# Recognition of a DUF4388 domain-containing protein by an antibody Fv

The target was a DUF4388 domain-containing protein from Rhodobacterales.

Target sequence: MPVDLFDDQTAGLESPPTRIFEITPDDGTDLPFVTRALNAATSGEVRITTLGGDTATLYVAAGAVIPIRASRVWATGTVASGLRGLL

Starting Fv, numbered sequentially along each chain: VH: QVQLQQSGPRLVRPSQTLSLTCAISGDSVSNKYAWWSWIRQSPSRGLEWLGRTRLGSEVKNYYAVSVKSRITVNPDTSRNQFTLQLNSVTPEDTALYYCARSGDDSGGGTGFGYWGQGTLVTVSS VL: QSALTQPASVSGSPGQSITISCTGTSSDVANLDVVSWYQQHPDKAPKVLLYDVSKRPSGVSSRFSGSKSGNTASLTISGLQAEDQADYHCSSPAKGSTYVFGGGTKLTVL

Here is the predicted structure of the unmutated complex.
Amino acid sequence: MPVDLFDDQTAGLESPPTRIFEITPDDGTDLPFVTRALNAATSGEVRITTLGGDTATLYVAAGAVIPIRASRVWATGTVASGLRGLL
Amino acid sequence: QVQLQQSGPRLVRPSQTLSLTCAISGDSVSNKYAWWSWIRQSPSRGLEWLGRTRLGSEVKNYYAVSVKSRITVNPDTSRNQFTLQLNSVTPEDTALYYCARSGDDSGGGTGFGYWGQGTLVTVSS
Amino acid sequence: QSALTQPASVSGSPGQSITISCTGTSSDVANLDVVSWYQQHPDKAPKVLLYDVSKRPSGVSSRFSGSKSGNTASLTISGLQAEDQADYHCSSPAKGSTYVFGGGTKLTVL
């Protein structure tokens, strides 16, 4: 286990993510975790619901990290693939 | 204007495969903003969504749990159509079958805005 | 356990407003976040009236409106007309990116 020189600090919303999960877009189920950011393997639209309750489509460039608190990623309206949630 | 035209046999014997085709005009089966569904209707179960496909960089499919082991929905770009195959049918699969499209121009609409004319399929020996 | 529950029938007189409900369970539909409504006349395919709760496609009369409160969506038809006599269905996305339909409501215009 590498040494973590920052293990005595409390993480905030702007801290580098320490966890990642694969996202399977699903029209009927929320994500298992509210994200701090999204990442995609391919470019395209990603339709999300945010923690604040907004549902809208945003564009994610391949490999980009988009800071956003998403609670759901919809299959309908999501064209980008290889989606990841960062925590 | 999007139009969906269904074709396929109306009588299928038990244990055989039900195969239906939905031809698309006014849109492309490869439209990345559209989902192409099969829905059936019977007096006992009402409307029942069976499955859907979207053809993007790769095919993506979702199927109803009740038929997931028996169903395949395939897009066909060369004929601009999509098909339903339902294996191992029983009389309980007797229904009026519809194809349908969902997704608005931005891809976000979840409603079925376009429907085929319906095909009554009877499963009987 | 039905995923979406609709009343079997409703009735109204011409000129009145009526409301058809569609109630989901939290186990199959995620708090009924989006609902679509369809009108179906005898021997016809369903026709979308509303999608995503309250959005009305071009060509659908403004007499049709939709709303949601909690796990219940509502279709309201104002200024009821004889041609509104039909079956009405609701639908919702469900777990695993599937879809479910309500059992349907027969509207009788007296």

All structures were computed, and every effect on binding was judged from a model's assessment of the predicted interface rather than measured.

## 1. Heavy Tyr33 to Val and heavy Thr110 to Asn

Changing heavy Tyr33 to Val and heavy Thr110 to Asn was predicted to weaken binding greatly. In the starting Fv, Tyr33 in CDR-H1 hydrogen-bonded to target Glu45 and lay against both that residue and target Val79, while Thr110 in CDR-H3 rested on target Thr76. The variant could not be placed reliably on the target. Valine lacks tyrosine's reach and hydroxyl, but either substitution could have been responsible. The starting Fv remained the working design.

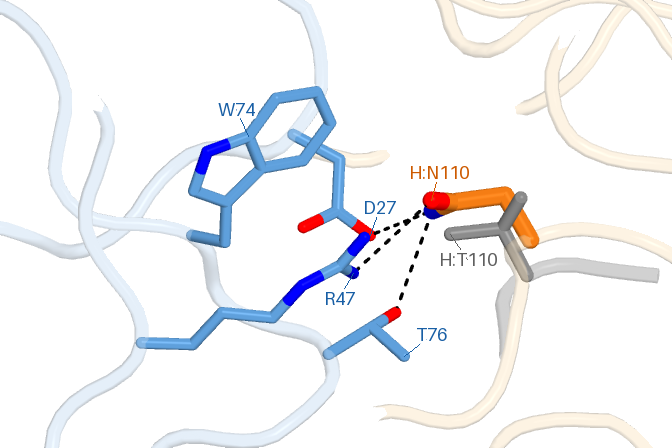
Heavy Thr110 to Asn, with the old side chain in gray, the new one in orange, and target Asp27, Arg47, Trp74 and Thr76 in blue. Throughout, dashed lines are the polar contacts of just the one model drawn; the text goes by what most predictions agree on, which may be fewer bonds.

## 2. Light Tyr99 to Arg

Light Tyr99 to Arg was predicted to be severely damaging and was discarded. This CDR-L3 tyrosine only grazed target Asp27 and Thr76, yet with arginine no dependable binding geometry emerged. Although a positive charge might seem suited to the nearby aspartate, the aromatic ring may have been needed to support the surrounding loops.

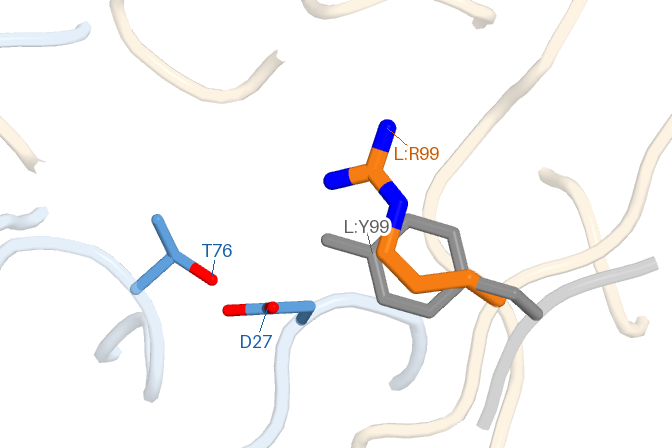
Light Tyr99 to Arg, with target Asp27 and Thr76.

## 3. Light Val34 to Ile

A large loss of binding was predicted for light Val34 to Ile. Valine in CDR-L1 sat against target Trp74, whereas the isoleucine design had an uncertain placement. Both side chains are hydrophobic and branched, and they differ by a single methylene, suggesting that there was little spare room beside the indole ring. Valine was retained.

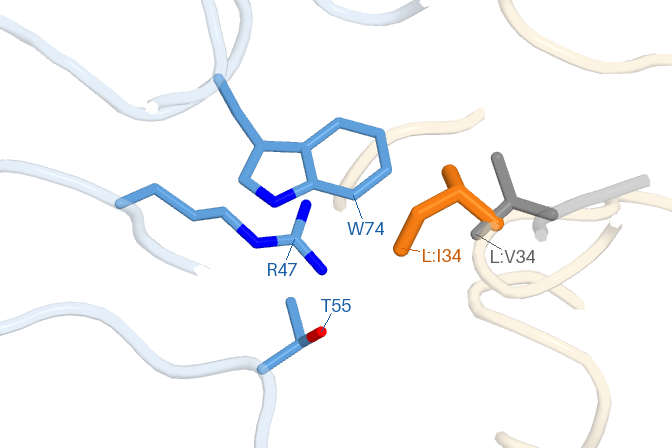
Light Val34 to Ile, with target Arg47, Thr55 and Trp74.

## 4. Light Gly96 to His

Light Gly96 to His was predicted to be tolerated, with little change in binding. This CDR-L3 position hydrogen-bonded to target Asp26 through its backbone, which histidine also did. Elsewhere, light Asp52 gained a salt bridge to target Arg47, while hydrogen bonds from heavy Arg52 to target Thr76 and from light Ser97 to the target Asp27 backbone disappeared, as did contact between heavy Tyr62 and target Ala75. These shifts may have offset one another, and the working design kept glycine.

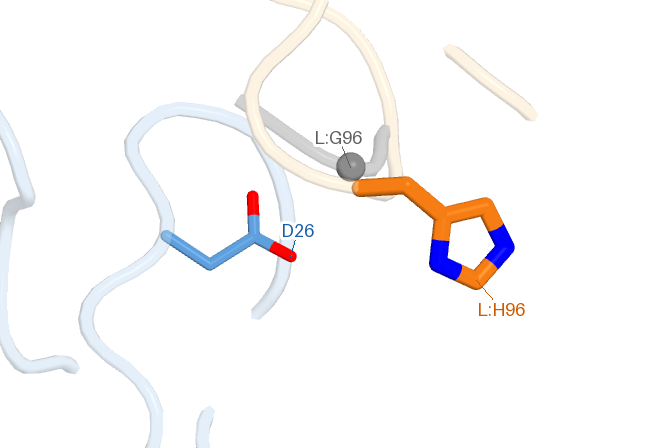
Light Gly96 to His, with target Asp26.

## 5. Light Pro93 to Ala

The substitution of light Pro93 to Ala was predicted to weaken binding and was not kept. Proline in CDR-L3 leaned against target Asp27, but the alanine complex was too uncertain for its contacts to be read. Because proline also restricts the backbone, its removal may have cost both contact surface and loop rigidity.

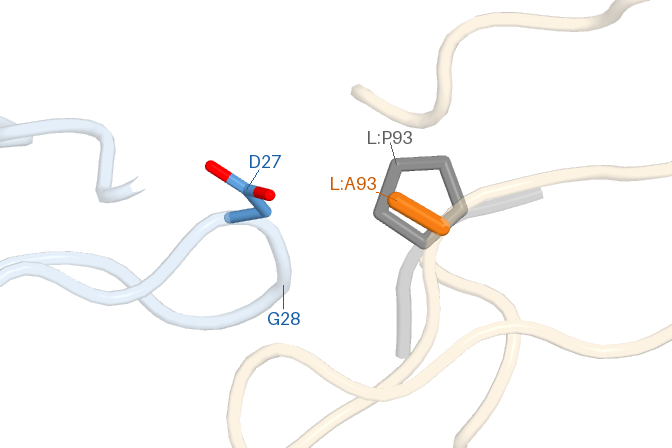
Light Pro93 to Ala, with target Asp27 and Gly28.

## 6. Heavy Tyr33 to Lys

Heavy Tyr33 to Lys, made alone, was predicted to be damaging. Lysine could in principle have paired with target Glu45, but the model found no convincing arrangement of the complex. A flexible charged chain was probably a poor replacement for a residue that both hydrogen-bonded to that glutamate and covered target Val79. Tyrosine stayed.

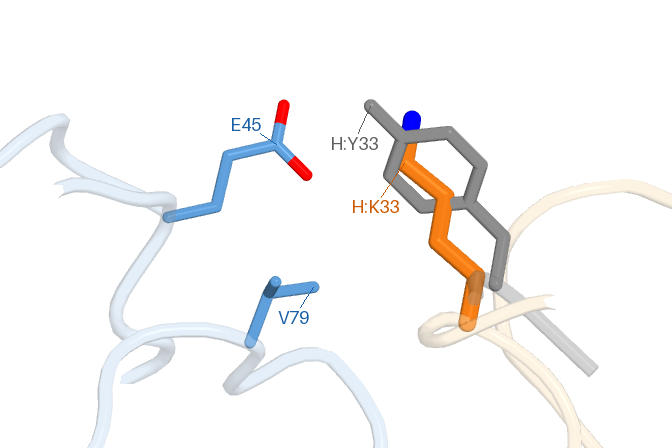
Heavy Tyr33 to Lys, with target Glu45 and Val79.

## 7. Heavy Lys32 to Arg and heavy Tyr33 to Trp

Together, heavy Lys32 to Arg and heavy Tyr33 to Trp were predicted to weaken binding. Both original residues touched target Val79, and the new contacts could not be assigned reliably. The pair preserved charge and aromaticity but added bulk and removed the hydroxyl available to target Glu45. Their effects could not be separated, and neither was adopted.

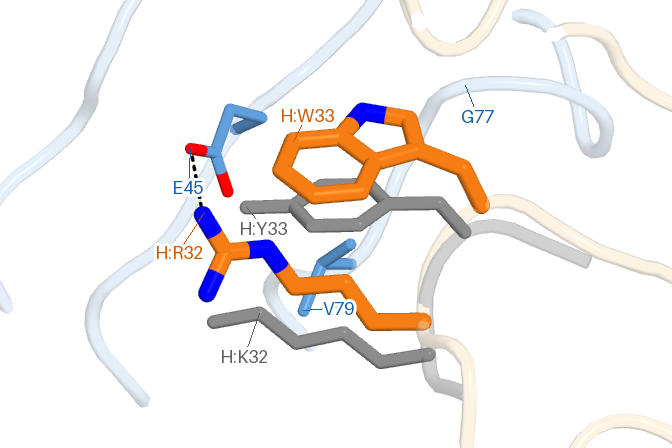
Heavy Tyr33 to Trp and heavy Lys32 to Arg, with target Glu45, Gly77 and Val79.

## 8. Light Ser97 to Asn

Light Ser97 to Asn was predicted to strengthen binding, and this became the working design. Serine in CDR-L3 lay against target Asp26, bonded to it through the light-chain backbone, and hydrogen-bonded to the backbone of target Asp27. Asparagine preserved these interactions and added a hydrogen bond to the backbone of target Pro25, plausibly because its amide reached farther. The gain came even though heavy Tyr62 lost its contacts with target Pro25 and Ala75, and heavy Arg52 its hydrogen bond to target Thr76.

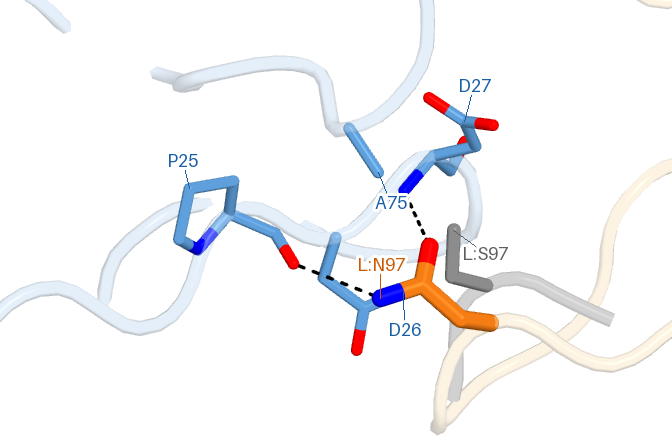
Light Ser97 to Asn, with target Pro25, Asp26, Asp27 and Ala75.

## 9. Heavy Arg52 to Tyr

Weaker binding was predicted for heavy Arg52 to Tyr. Arginine in CDR-H2 formed a salt bridge with target Asp27, whereas tyrosine made no persistent contact with the target. Removing a positive charge near this acidic loop was a likely cause, and the working design kept arginine.

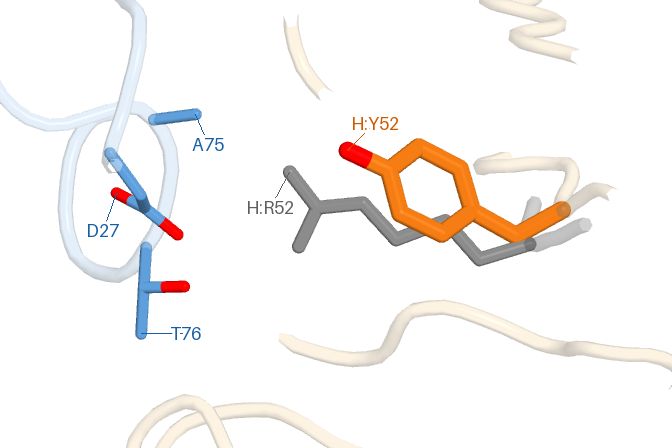
Heavy Arg52 to Tyr, with target Asp27, Ala75 and Thr76.

## 10. Heavy Gly56 to Leu

Heavy Gly56 to Leu was predicted to be advantageous and joined light Asn97 in the working design. Glycine at this CDR-H2 position had made no lasting target contact, but leucine reached target Val79, probably burying nonpolar surface. Nearby, heavy Lys32 gained a salt bridge to target Glu45, and heavy Trp35 met target Thr76. Heavy Tyr33 lost its packing against target Glu45 and Val79, and heavy Thr110 its packing against target Thr76, so the benefit may have reflected a wider rearrangement.

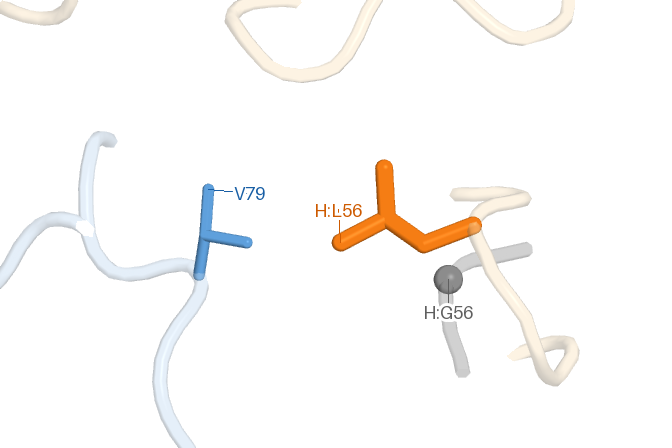
Heavy Gly56 to Leu, with target Val79.

## 11. Heavy Trp35 to Phe and light Ala30 to Ser

The design combining heavy Trp35 to Phe with light Ala30 to Ser was predicted to bind more strongly, and both substitutions were adopted. Phenylalanine in CDR-H1 kept tryptophan's contacts with target Ala75 and Thr76. Alanine in CDR-L1 had skimmed target Gly28, Thr29 and Arg72, while serine had no consistent target partner.

Heavy Tyr33 returned to target Val79 and heavy Thr110 to target Thr76. Meanwhile, the salt bridges from heavy Lys32 to target Glu45 and from heavy Arg52 to target Asp27 were lost, along with a backbone hydrogen bond between heavy Gly107 and target Gly77. The smaller ring may have allowed a closer fit that outweighed these losses, but neither substitution was tested alone.

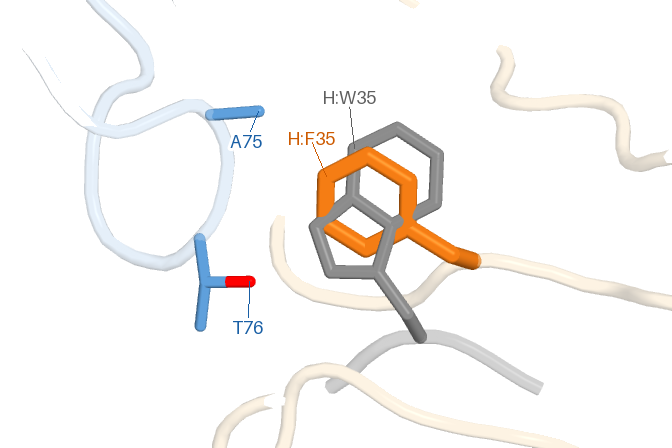
Heavy Trp35 to Phe, with target Ala75 and Thr76.

## 12. Heavy Gly103 to Tyr

Heavy Gly103 to Tyr was predicted to be damaging and was set aside. Glycine in CDR-H3 made only glancing contact with target Thr76, and tyrosine found no stable partner on the target, although the heavy Gly108 backbone gained a hydrogen bond to target Arg47. The contacts did not explain the decline; the loop may have needed glycine's small size or flexibility.

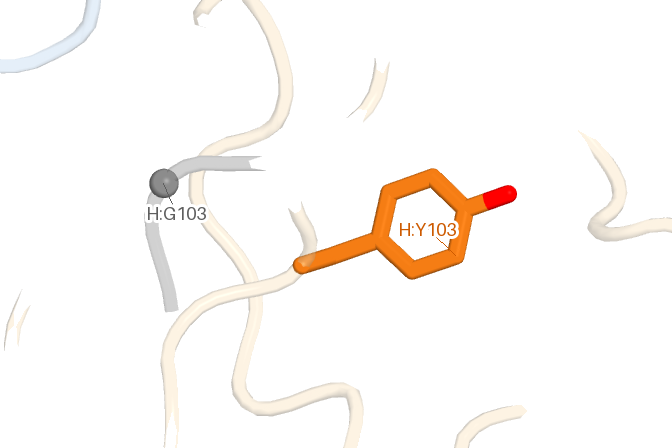
Heavy Gly103 to Tyr, with the old binder overlaid on the new pose and no target residue near enough to draw.

## 13. Light Asn97 to Ser

Reverting light Asn97 to Ser was predicted to weaken binding. Serine kept the backbone hydrogen bond to target Asp26 but lost asparagine's packing against that residue and its bond to the target Pro25 backbone. Neighboring light Gly96 also lost its hydrogen bond to target Asp26. Together with design 8, this suggested that the amide helped seat CDR-L3 on the target loop, and asparagine remained.

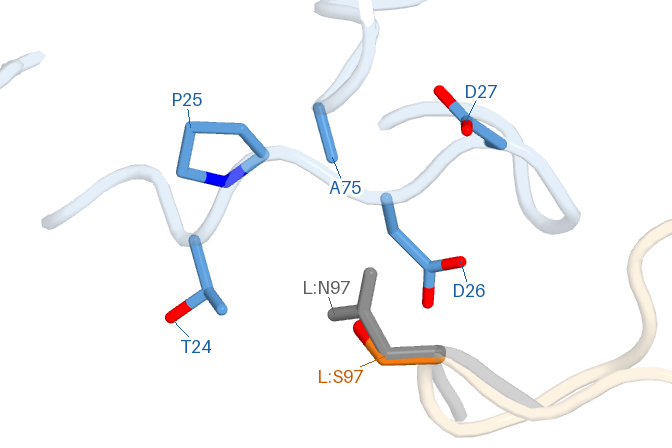
Light Asn97 to Ser, with target Thr24, Pro25, Asp26, Asp27 and Ala75.

## 14. Light Asp28 to His

Predicted binding was essentially unchanged by light Asp28 to His. Aspartate in CDR-L1 only brushed target Gly28, and histidine made no sustained target contact. The position appeared peripheral enough to accept a different charge and shape, and the working design was left as it was.

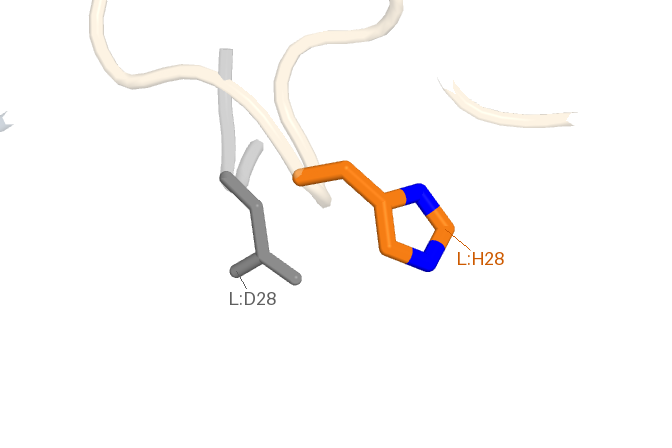
Light Asp28 to His, with no target residue close enough to show.

## 15. Heavy Leu56 to Ile

Heavy Leu56 to Ile was predicted to be tolerated, without clear gain or loss. Leucine rested against target Val79, whereas isoleucine, which branches nearer the backbone, touched it only lightly. Close packing on that valine was therefore probably not the whole reason for the earlier gain over glycine; a less flexible loop might also have contributed. Leucine was kept.

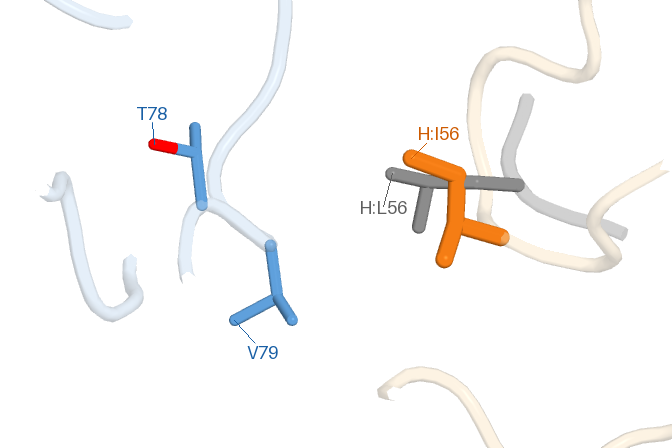
Heavy Leu56 to Ile, with target Thr78 and Val79.

## 16. Heavy Arg54 to Phe and light Asp52 to Glu

Pairing heavy Arg54 to Phe with light Asp52 to Glu was predicted to be highly damaging. Arginine in CDR-H2 hydrogen-bonded to the backbone of target Thr78, whereas phenylalanine, whose side chain has no donor, scarcely reached that residue. In CDR-L2, the longer glutamate turned a marginal contact with target Arg47 into a salt bridge, but light Lys55 also came near that arginine. The lost hydrogen bond and the repulsion between positive charges may both have mattered, although the blame could not be divided between the substitutions. Both were dropped.

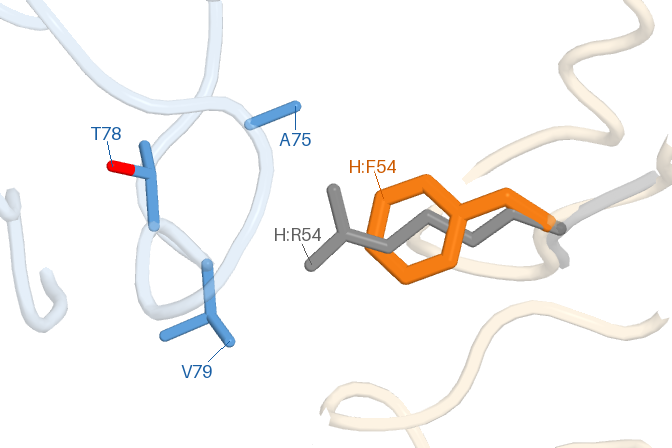
Heavy Arg54 to Phe, with target Ala75, Thr78 and Val79.

## 17. Light Pro93 to Asn and light Asn97 to Arg

Light Pro93 to Asn together with light Asn97 to Arg was predicted to weaken binding sharply. Light Asn93 still met target Asp27. Light Arg97 lay against target Thr24 and Asp26 and bonded to the backbone of the former, but gave up the hydrogen bonds to target Pro25 and Asp26. Light Gly96 also lost its bond to target Asp26, light Ser30 gained one to the target Gly28 backbone, and light Lys55 approached the like-charged target Arg47. Disruption of the CDR-L3 hydrogen bonds was a plausible cause, to which either substitution could have contributed. Neither was kept.

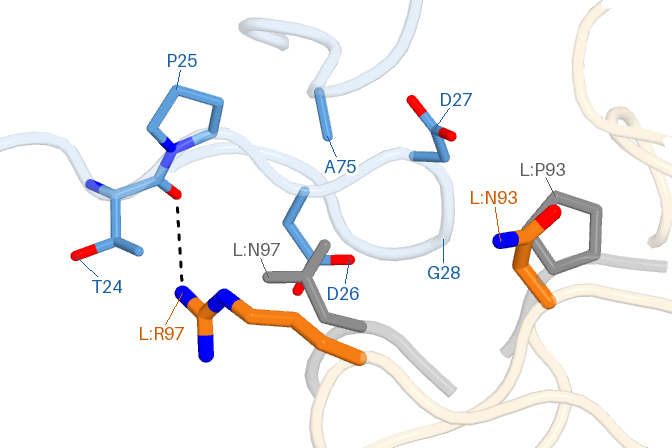
Light Asn97 to Arg and light Pro93 to Asn, with target Thr24 through Gly28 and Ala75.

## The resulting design and the target's preferences

The best overall was design 11, which carried heavy Trp35 to Phe, heavy Gly56 to Leu, light Ala30 to Ser and light Ser97 to Asn. Its interface was modelled with confidence, and it was predicted to bind far better than the starting Fv.

Final sequence: VH: QVQLQQSGPRLVRPSQTLSLTCAISGDSVSNKYAFWSWIRQSPSRGLEWLGRTRLLSEVKNYYAVSVKSRITVNPDTSRNQFTLQLNSVTPEDTALYYCARSGDDSGGGTGFGYWGQGTLVTVSS VL: QSALTQPASVSGSPGQSITISCTGTSSDVSNLDVVSWYQQHPDKAPKVLLYDVSKRPSGVSSRFSGSKSGNTASLTISGLQAEDQADYHCSSPAKGNTYVFGGGTKLTVL

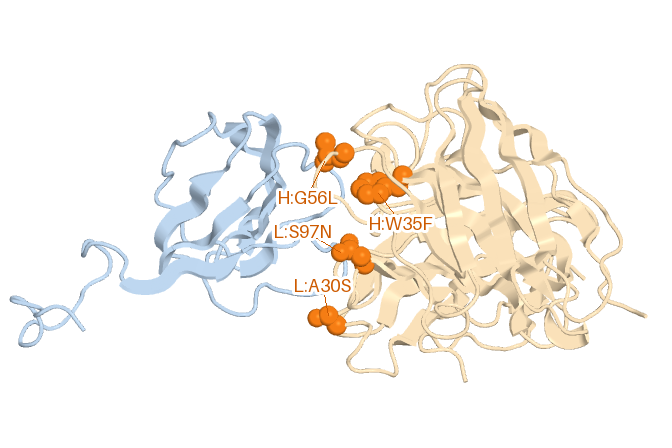
The whole final complex, with the target in pale blue, the binder in pale orange, and side chains that differ from the start as orange spheres.

Along the target loop from Pro25 to Asp27, the predictions favored hydrogen bonding from CDR-L3, with proline at light 93 and asparagine at light 97. Light 96 bonded through its backbone and accepted glycine or histidine. Light Val34 suited target Trp74, and acidic light Asp33, which was never varied, paired with target Arg72.

Around target Ala75 to Val79, they favored tyrosine at heavy 33, which also bonded to target Glu45, and leucine or isoleucine at heavy 56. Phenylalanine at heavy 35, a hydrogen-bonding arginine at heavy 54, lysine at heavy 32 and threonine at heavy 110 also lined this surface, although these positions were varied only in paired substitutions. Heavy Glu58, untested, extended the interface to target Ser81 and Gly82.

The predictions argued against enlarging light Val34 or heavy Gly103, removing the rings of heavy Tyr33, light Pro93 or light Tyr99, and exchanging heavy Arg52 for tyrosine. A new salt bridge did not guarantee a predicted gain, and close steric fit and hydrogen bonds to the target backbone appeared to be the better guides.